# A nanobody interface with a DUF4177 protein

The target is a DUF4177 domain-containing protein from Geodermatophilaceae, and the sequence used may represent one domain of it. The site is a surface of beta strands and adjoining loops, with both hydrophobic and charged side chains.

Target sequence: MPAPARAPGLGGLGWATGYRLGVPTWEYASVITANDAESQRAGVSVKLPGGQSERQQGDTSSVLNRLGSEGWELVSYHSSGAGTWGFEQFWLKRQSGS

The binder is a nanobody (VHH) of 121 residues, numbered sequentially along its chain rather than by an antibody scheme.

Starting design: EVQLVESGGGLVQPGGSLRLSCAASGSIVDVFAMAWYRQAPGKGRELVAGILDSDRTNYADSVKGRFTISRDNAKNTLYLQMNSLRPEDTAVYYCAFLASSPGSPGFTFYWGQGTLVTVSS

Computed backbone of the complex, before any changes:
Amino acid sequence: MPAPARAPGLGGLGWATGYRLGVPTWEYASVITANDAESQRAGVSVKLPGGQSERQQGDTSSVLNRLGSEGWELVSYHSSGAGTWGFEQFWLKRQSGS
Amino acid sequence: EVQLVESGGGLVQPGGSLRLSCAASGSIVDVFAMAWYRQAPGKGRELVAGILDSDRTNYADSVKGRFTISRDNAKNTLYLQMNSLRPEDTAVYYCAFLASSPGSPGFTFYWGQGTLVTVSS
Repeated sequence: MPAPARAPGLGGLGWATGYRLGVPTWEYASVITANDAESQRAGVSVKLPGGQSERQQGDTSSVLNRLGSEGWELVSYHSSGAGTWGFEQFWLKRQSGS
Repeated sequence: EVQLVESGGGLVQPGGSLRLSCAASGSIVDVFAMAWYRQAPGKGRELVAGILDSDRTNYADSVKGRFTISRDNAKNTLYLQMNSLRPEDTAVYYCAFLASSPGSPGFTFYWGQGTLVTVSS
């Protein structure tokens, strides 16, 4: 049976001097939906950084998948409402330029 | 800070009418939905009527045909026309906006302090 190999050292990595640190920054978006008892779905809207909210075509899954293809990651979900209306809010983030 | 102020409540006889108003002040960027809720003594808060940014409306079954929700062109003022009032409509009426403020990526419910409507024979 061969003996376990030693883990390689950190030789060859140029991190001790001269490296620079990038601090990630994040931007956030939200998707809000409303459903009512009569229509099953009353709307889906997206609010992107720096913009007004915009109503979207399609269901919630297709909106979230489109945002995912643009680099957005879902990070939180909330639901609220009373009576015949339900509201859902999805919070997403993506790394902004560094 | 965003503040909602209701007005137009009062004492009215059965069969009477009232018009409630709700004015928003402060920095609201986007309004997704506006609604009137009510809470009778000893009961939970219930949706009375709602209106989305598309102008689609929804009403509790108990008020359909009697109450009308609307908003003006400023879209930061909400109204409830209440006709054919009944004693069971007695409650504190609250307006609510599901809206965002500057710098916020999301939407929050903002609530007014309420206005009392008493329907008494």

All structures here are predictions, and every binding outcome is computed from them rather than measured. Each candidate carries one or more edits to the current lead, the best design so far.

In the starting model, binder Phe32 and Leu98 rest against target Ile32 and Phe87, while binder Leu52 covers target Trp85 and Phe87. Binder Asp53 forms a salt bridge with target Arg55, and the CDR3 backbone hydrogen-bonds to target Ser30, Lys47 and Gln89.

## The loops facing the target's strands

The edit p.Gly106Ala, compared with the starting design, is predicted to reduce affinity. Gly106 in CDR3 only grazes target Ser30, Gln89 and Trp91, yet with alanine the nanobody cannot be placed reliably. Both flanking residues make backbone hydrogen bonds to the target, so the loop may need glycine's small size or conformational freedom. The edit is dropped.

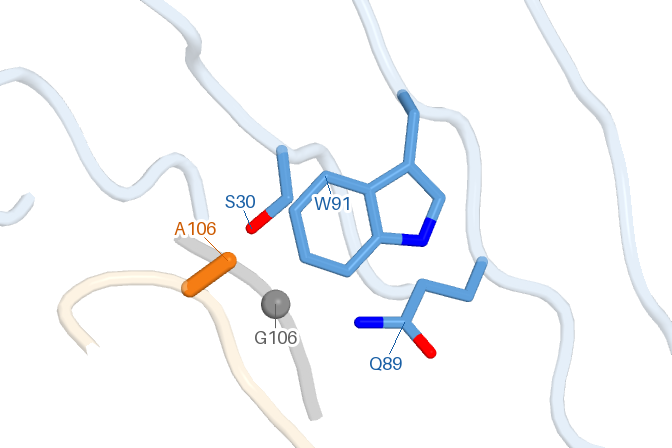
The p.Gly106Ala edit beside target Ser30, Gln89 and Trp91, with the old residue in gray, the new in orange and target residues in blue. In every panel, a dashed line is a polar contact in that particular model; the text counts only contacts that most of the models share.

The next candidate combines p.Phe32Tyr in CDR1 with p.Gly50Lys and p.Ser54Asn in CDR2. Predicted affinity worsens greatly, and no dependable binding geometry emerges. Phe32 lies against target Ile32, Thr33, Ala34, Ser45 and Phe87, while binder Gly50 and Ser54 brush target Trp85 and Arg55, respectively. An added hydroxyl or a long lysine could crowd this region, but the effects cannot be separated. The lead stands.

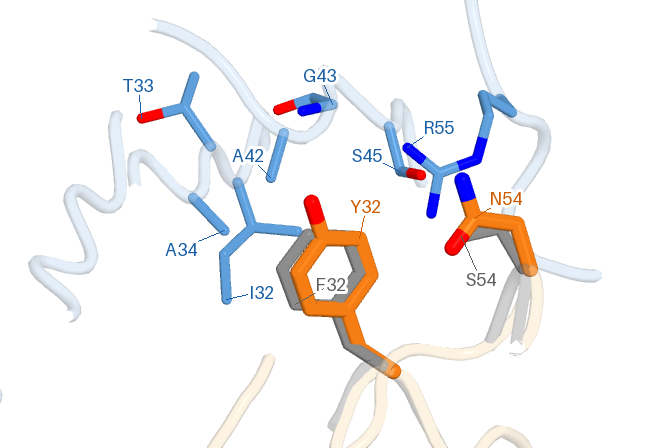
The p.Phe32Tyr and p.Ser54Asn edits, laid onto the earlier pose, near target Ile32, Ala34, Ser45 and Arg55.

Following p.Val29Asp and p.Ala33Met in CDR1 and p.Asn58Trp in CDR2, the modelled complex shows improved binding. Val29 hardly reaches target Gln52, whereas Asp29 forms a salt bridge with target Lys47, as binder Asp30 now does too. Met33 keeps alanine's contact with target Phe87 and extends to Trp85. Binder Trp58 retains the hydrogen bond to target Thr84 and the contact with Trp85, and adds Gly83.

Charge pairing and broader hydrophobic cover are both plausible contributors, though no edit can be credited alone. All three are carried forward.

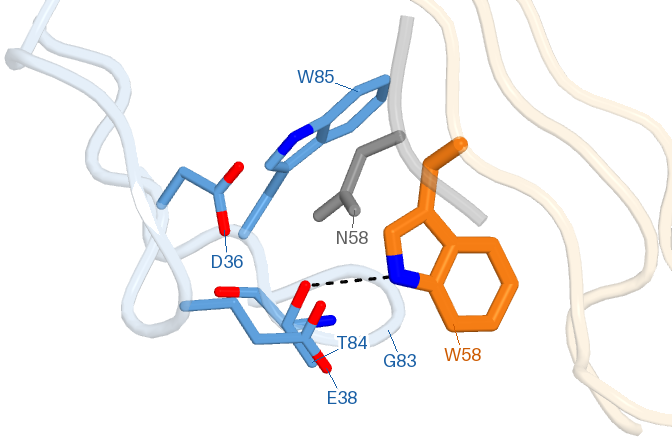
The p.Asn58Trp edit near target Gly83, Thr84 and Trp85.

## CDR2 and the tip of CDR3

Together, p.Thr57Trp and p.Pro105Gln are predicted to reduce affinity relative to the current lead. Thr57 in CDR2 skims target Trp85, but the tryptophan finds no lasting partner. In CDR3, Gln105 keeps the backbone hydrogen bond to target Ser30 and the contact with Trp91, while losing proline's contacts with target Tyr28 and Ala29. Other contacts are both gained and lost. Proline's rigid ring may suit this turn better, and neither edit is kept.

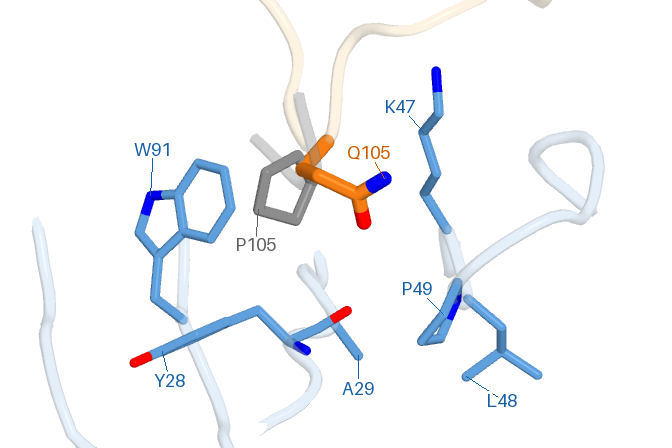
The p.Pro105Gln edit near target Tyr28, Ala29 and Trp91.

With p.Ser54Lys in CDR2, predicted affinity is roughly maintained. Serine lies at the fringe of target Arg55, and lysine makes no consistent contact. Binder Asp30 switches its salt bridge from target Lys47 to Arg55, and binder Trp58 loses its hydrogen bond to target Thr84. Position 54 seems peripheral, and these rearrangements have little net effect. The current lead remains.

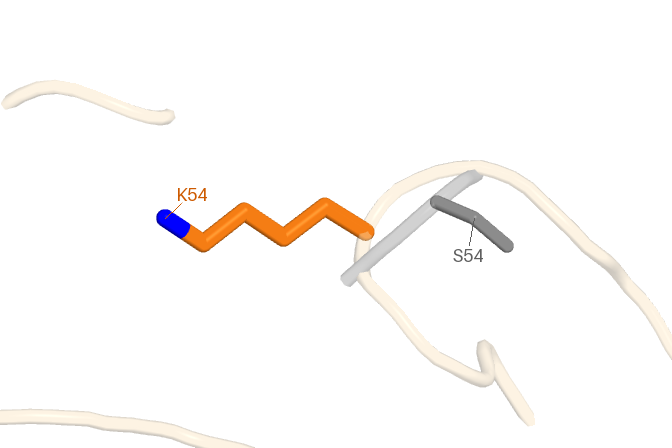
The p.Ser54Lys edit, with the old binder laid onto the new pose and no target residue close enough to draw.

After p.Asp29Glu, p.Pro105Asp and p.Phe109His, the model shows impaired binding. The nanobody adopts a different pose, in which Glu29 lacks aspartate's salt bridge to target Lys47. Binder Asp105 leaves proline's site by target Ser30 and Trp91 for Arg55. In CDR3, His109 meets target Ile32 and Phe87, whereas phenylalanine only approached Ser80. These contacts belong to another docking arrangement and say little about each edit in the original one. The candidate is set aside.

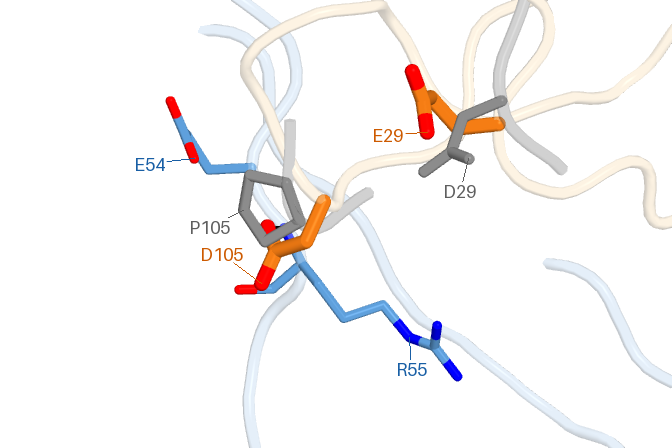
The p.Pro105Asp and p.Asp29Glu edits, with the old binder laid onto the new pose, and target Glu54 and Arg55.

The pair p.Ser54Trp and p.Ser100Gln is predicted to reduce affinity sharply against the current lead. Binder Ser54 sits loosely by target Arg55, and Ser100 in CDR3 rests against target Lys47. With both enlarged, the pose becomes uncertain. Lysine is tolerated at 54, so the likelier difficulty is tryptophan's rigid bulk or crowding at 100. Both serines stay.

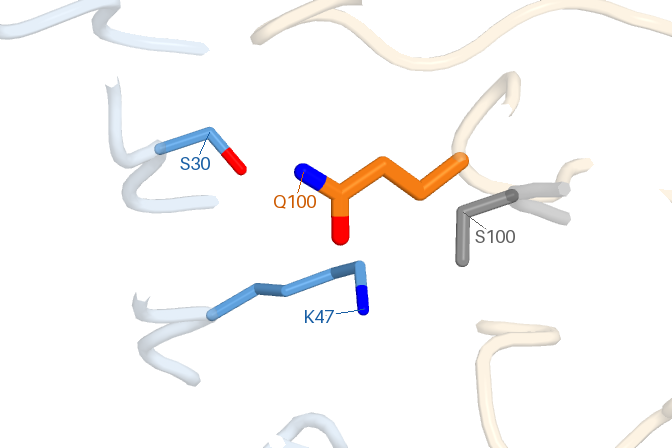
The p.Ser100Gln edit, laid onto the earlier pose, beside target Ser30 and Lys47.

## The surface around target Phe87

Another candidate carries p.Leu52Met and p.Leu98Met. Predicted affinity falls steeply, and the model settles on no clear complex. Leu52 in CDR2 contacts target Trp85 and Phe87, and Leu98 in CDR3 contacts target Ile32 and Phe87. Methionine is also hydrophobic, but unbranched and more flexible, so shape probably matters at one or both positions. The leucines are retained.

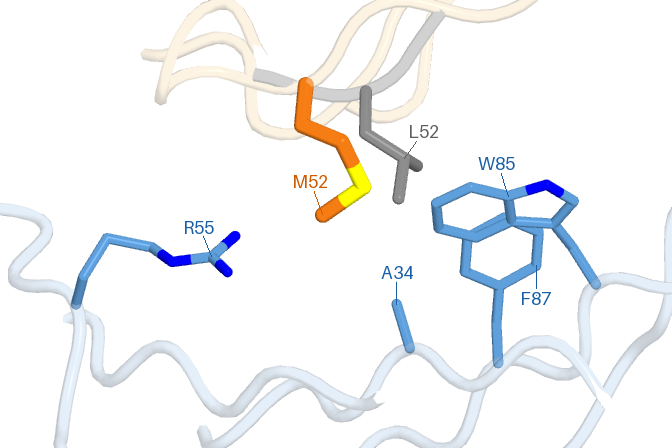
The p.Leu52Met edit near target Ala34, Arg55, Trp85 and Phe87.

Following p.Phe32Val and p.Asp53Tyr, the predicted complex shows improved binding. Binder Val32 still touches target Phe87 but gives up phenylalanine's contacts with Ile32, Thr33 and Ala34. In CDR2, Tyr53 replaces the salt bridge to target Arg55 with contacts along Arg55 and Gly43, and hydrogen-bonds to the Gly43 backbone. Binder Asp30 leaves target Lys47 and Ser53, pairing instead with Arg55 and hydrogen-bonding to Ser45.

Target Arg55 therefore keeps an acidic partner while gaining an aromatic neighbor. The smaller valine may make room for tyrosine, although neither edit is tested alone. Both enter the current lead.

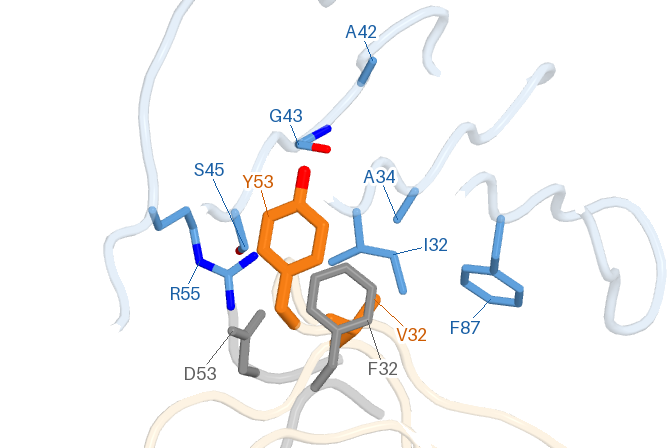
The p.Phe32Val and p.Asp53Tyr edits near target Ile32, Gly43, Arg55 and Phe87.

The edits p.Gly50Phe, p.Leu52Asp and p.Ser101Arg are predicted to reduce affinity greatly, leaving no trustworthy pose. In the current lead, Gly50 lies just within reach of target Trp85, Leu52 touches target Asp36, Trp85 and Phe87, and the Ser101 backbone in CDR3 bonds to target Lys47. Each edit has a possible cost: bulk in place of glycine, an acid beside aromatic rings and another acid, and a positive charge near lysine. None is kept.

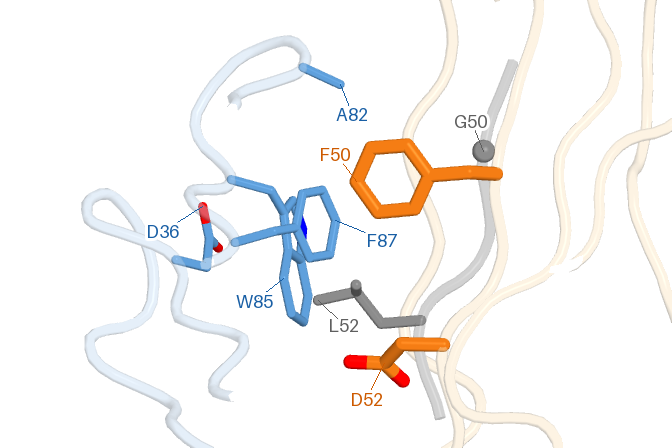
The p.Leu52Asp and p.Gly50Phe edits near target Asp36, Ala82, Trp85 and Phe87.

With p.Leu98Ile and p.Gly106Ala, both in CDR3, computed affinity worsens markedly. Leu98 lies against target Ile32 and Phe87, and Gly106 passes close to target Ser30, Lys47, Gln89 and Trp91, but the candidate has no well-defined placement. Alanine at 106 is unfavorable by itself in the starting design, so isoleucine need not be responsible. The current lead is unchanged.

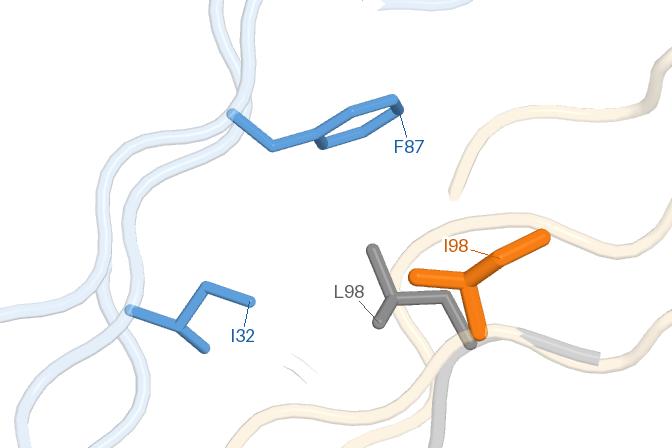
The p.Leu98Ile edit, laid onto the earlier pose, beside target Ile32 and Phe87.

## The region around target Lys47 and Arg55

After p.Phe107Trp in CDR3, the modelled complex shows improved binding. Phenylalanine contacts target Ile32, Ser45, Lys47 and Gln89, with a backbone hydrogen bond to Gln89. Tryptophan preserves all of these and also reaches target Ser30, Val31, Val46 and Ser53. Nearby, binder Asp29 gains contact with target Gln52 and a hydrogen bond to the Ser53 backbone, while binder Asp30 and Val31 lose hydrogen bonds to target Ser45 and Arg55, respectively.

Here the gain can be assigned to a single edit. The larger indole ring probably fills space that the phenyl ring leaves open, and it is carried forward.

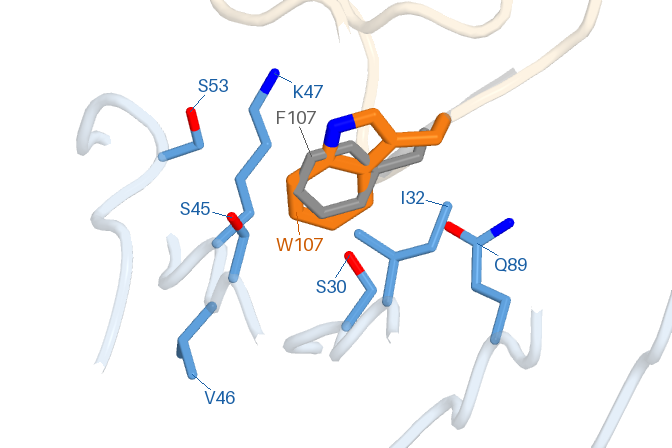
The p.Phe107Trp edit among target Ser30, Ile32, Ser45, Val46, Lys47, Ser53 and Gln89.

Compared with the current lead, p.Asp29Gly with p.Phe109Asp is predicted to reduce affinity substantially. No convincing pose remains. Glycine removes the side chain that pairs with target Lys47 and lies against Gln52 and Ser53. Binder Phe109 scarcely meets target Ser80, though a charge there might disturb CDR3 itself. Both edits are dropped.

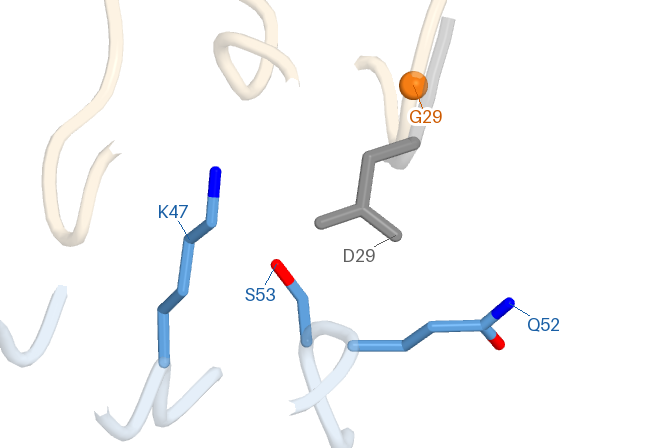
The p.Asp29Gly edit near target Lys47, Gln52 and Ser53.

The next candidate joins p.Val31Gly, p.Arg56Ile and p.Ser104Asp, one in each CDR. Predicted affinity is much worse, and the pose shifts. Binder Arg56 forms salt bridges with target Asp36 and Glu38, whereas isoleucine merely rests against target Arg55. Binder Asp104 loses serine's backbone hydrogen bond to target Lys47, and position 31 trades a faint contact with target Arg55 for one with Ile32. The lost polar anchors offer a reasonable explanation, and the lead stands.

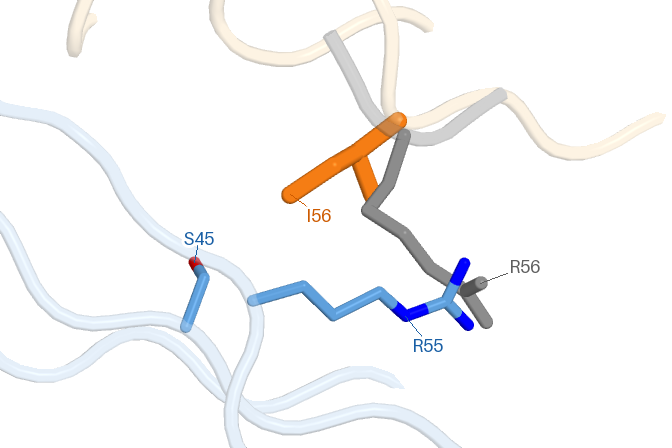
The p.Arg56Ile edit, with the old binder laid onto the new pose, near target Ser45 and Arg55.

Following p.Asp29His and p.Trp107Thr, the model shows severely impaired binding, with no reliable docking. Histidine lacks aspartate's negative charge for target Lys47, and threonine is too small to span the target surface from Ser30 to Ser53 as tryptophan does. Either loss could matter, and neither edit is kept.

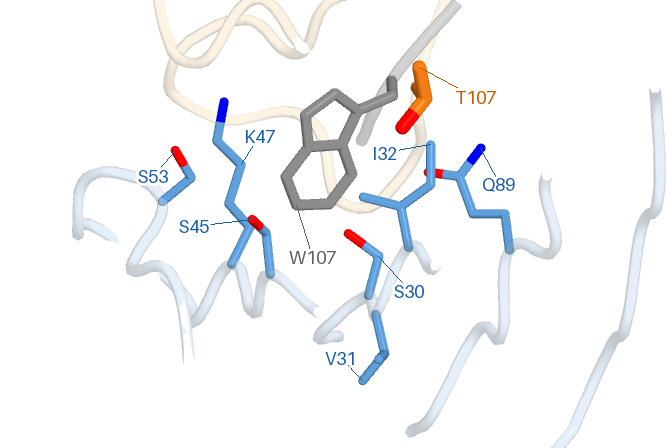
The p.Trp107Thr edit, laid onto the earlier pose, near target Ser30, Ile32, Lys47, Ser53 and Gln89.

## The region around target Trp85 and Gly43

The edit p.Ile51Pro in CDR2 is predicted to reduce affinity greatly against the current lead. Isoleucine has only a marginal contact with target Trp85, and proline has no persistent one. Elsewhere, binder Met33 loses target Ala82 and Trp85, and binder Tyr53 loses its hydrogen bond to target Gly43. Proline restricts the backbone and lacks an amide hydrogen, so it probably distorts the strand that positions these residues. Isoleucine stays.

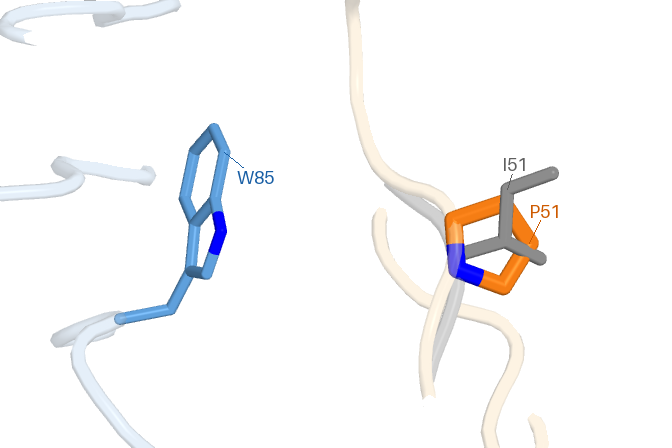
The p.Ile51Pro edit near target Trp85.

With p.Asp30Asn, p.Met33Arg and p.Tyr53Phe, predicted affinity declines steeply. Binder Asn30 offers target Arg55 a hydrogen bond in place of a salt bridge. Binder Arg33 bonds to the backbone of target Trp85 but loses methionine's contacts with Ala82 and Phe87. Binder Phe53, lacking the hydroxyl, keeps target Arg55 but loses Ala34 and Gly43, including the hydrogen bond. Each edit removes an interaction, so their shares are unknown, and none is adopted.

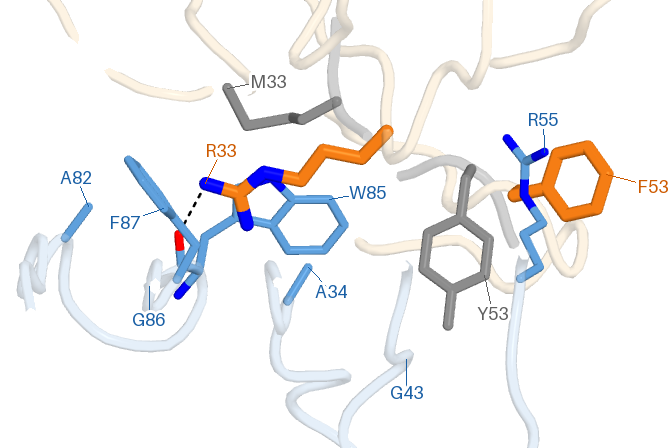
The p.Met33Arg and p.Tyr53Phe edits near target Ala34, Gly43, Arg55, Ala82, Trp85 and Phe87.

## The interface as a whole

The best design carries p.Val29Asp, p.Phe32Val, p.Ala33Met, p.Asp53Tyr, p.Asn58Trp and p.Phe107Trp. It is predicted to bind far better than the starting design, and its interface is modelled with confidence.

Final design: EVQLVESGGGLVQPGGSLRLSCAASGSIDDVVMMAWYRQAPGKGRELVAGILYSDRTWYADSVKGRFTISRDNAKNTLYLQMNSLRPEDTAVYYCAFLASSPGSPGWTFYWGQGTLVTVSS

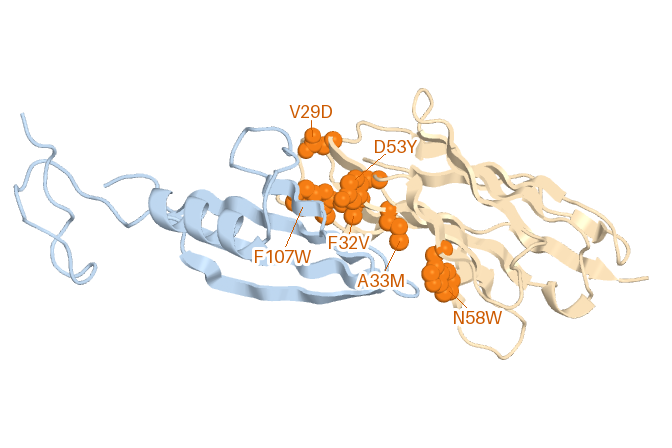
The final complex, with the target in pale blue, the binder in pale orange and side chains that differ from the start as orange spheres.

The predictions favor close hydrophobic cover of target Ile32, Trp85 and Phe87, supplied by binder Val32, Met33, Leu52, Trp58 and Leu98. The clearest single preference is for tryptophan at binder position 107, reaching from target Ser30 and Ile32 across to Lys47 and Ser53.

Around this core, they favor acids at binder positions 29 and 30 for target Lys47 and Arg55, and arginine at 56 for target Asp36 and Glu38. Tyrosine at binder position 53 supplies both a ring for target Arg55 and a hydrogen bond to Gly43. These preferences rest on combined edits and are less certain individually.

The predictions also favor preserving loop shape, with binder Pro105 and Gly106 supporting the CDR3 backbone bonds to target Ser30, Lys47 and Gln89. They argue against alanine at binder position 106 and proline at 51 and, more tentatively, against bulk at 50, charge at 33 or 52, and removal of the salt bridges at the rim.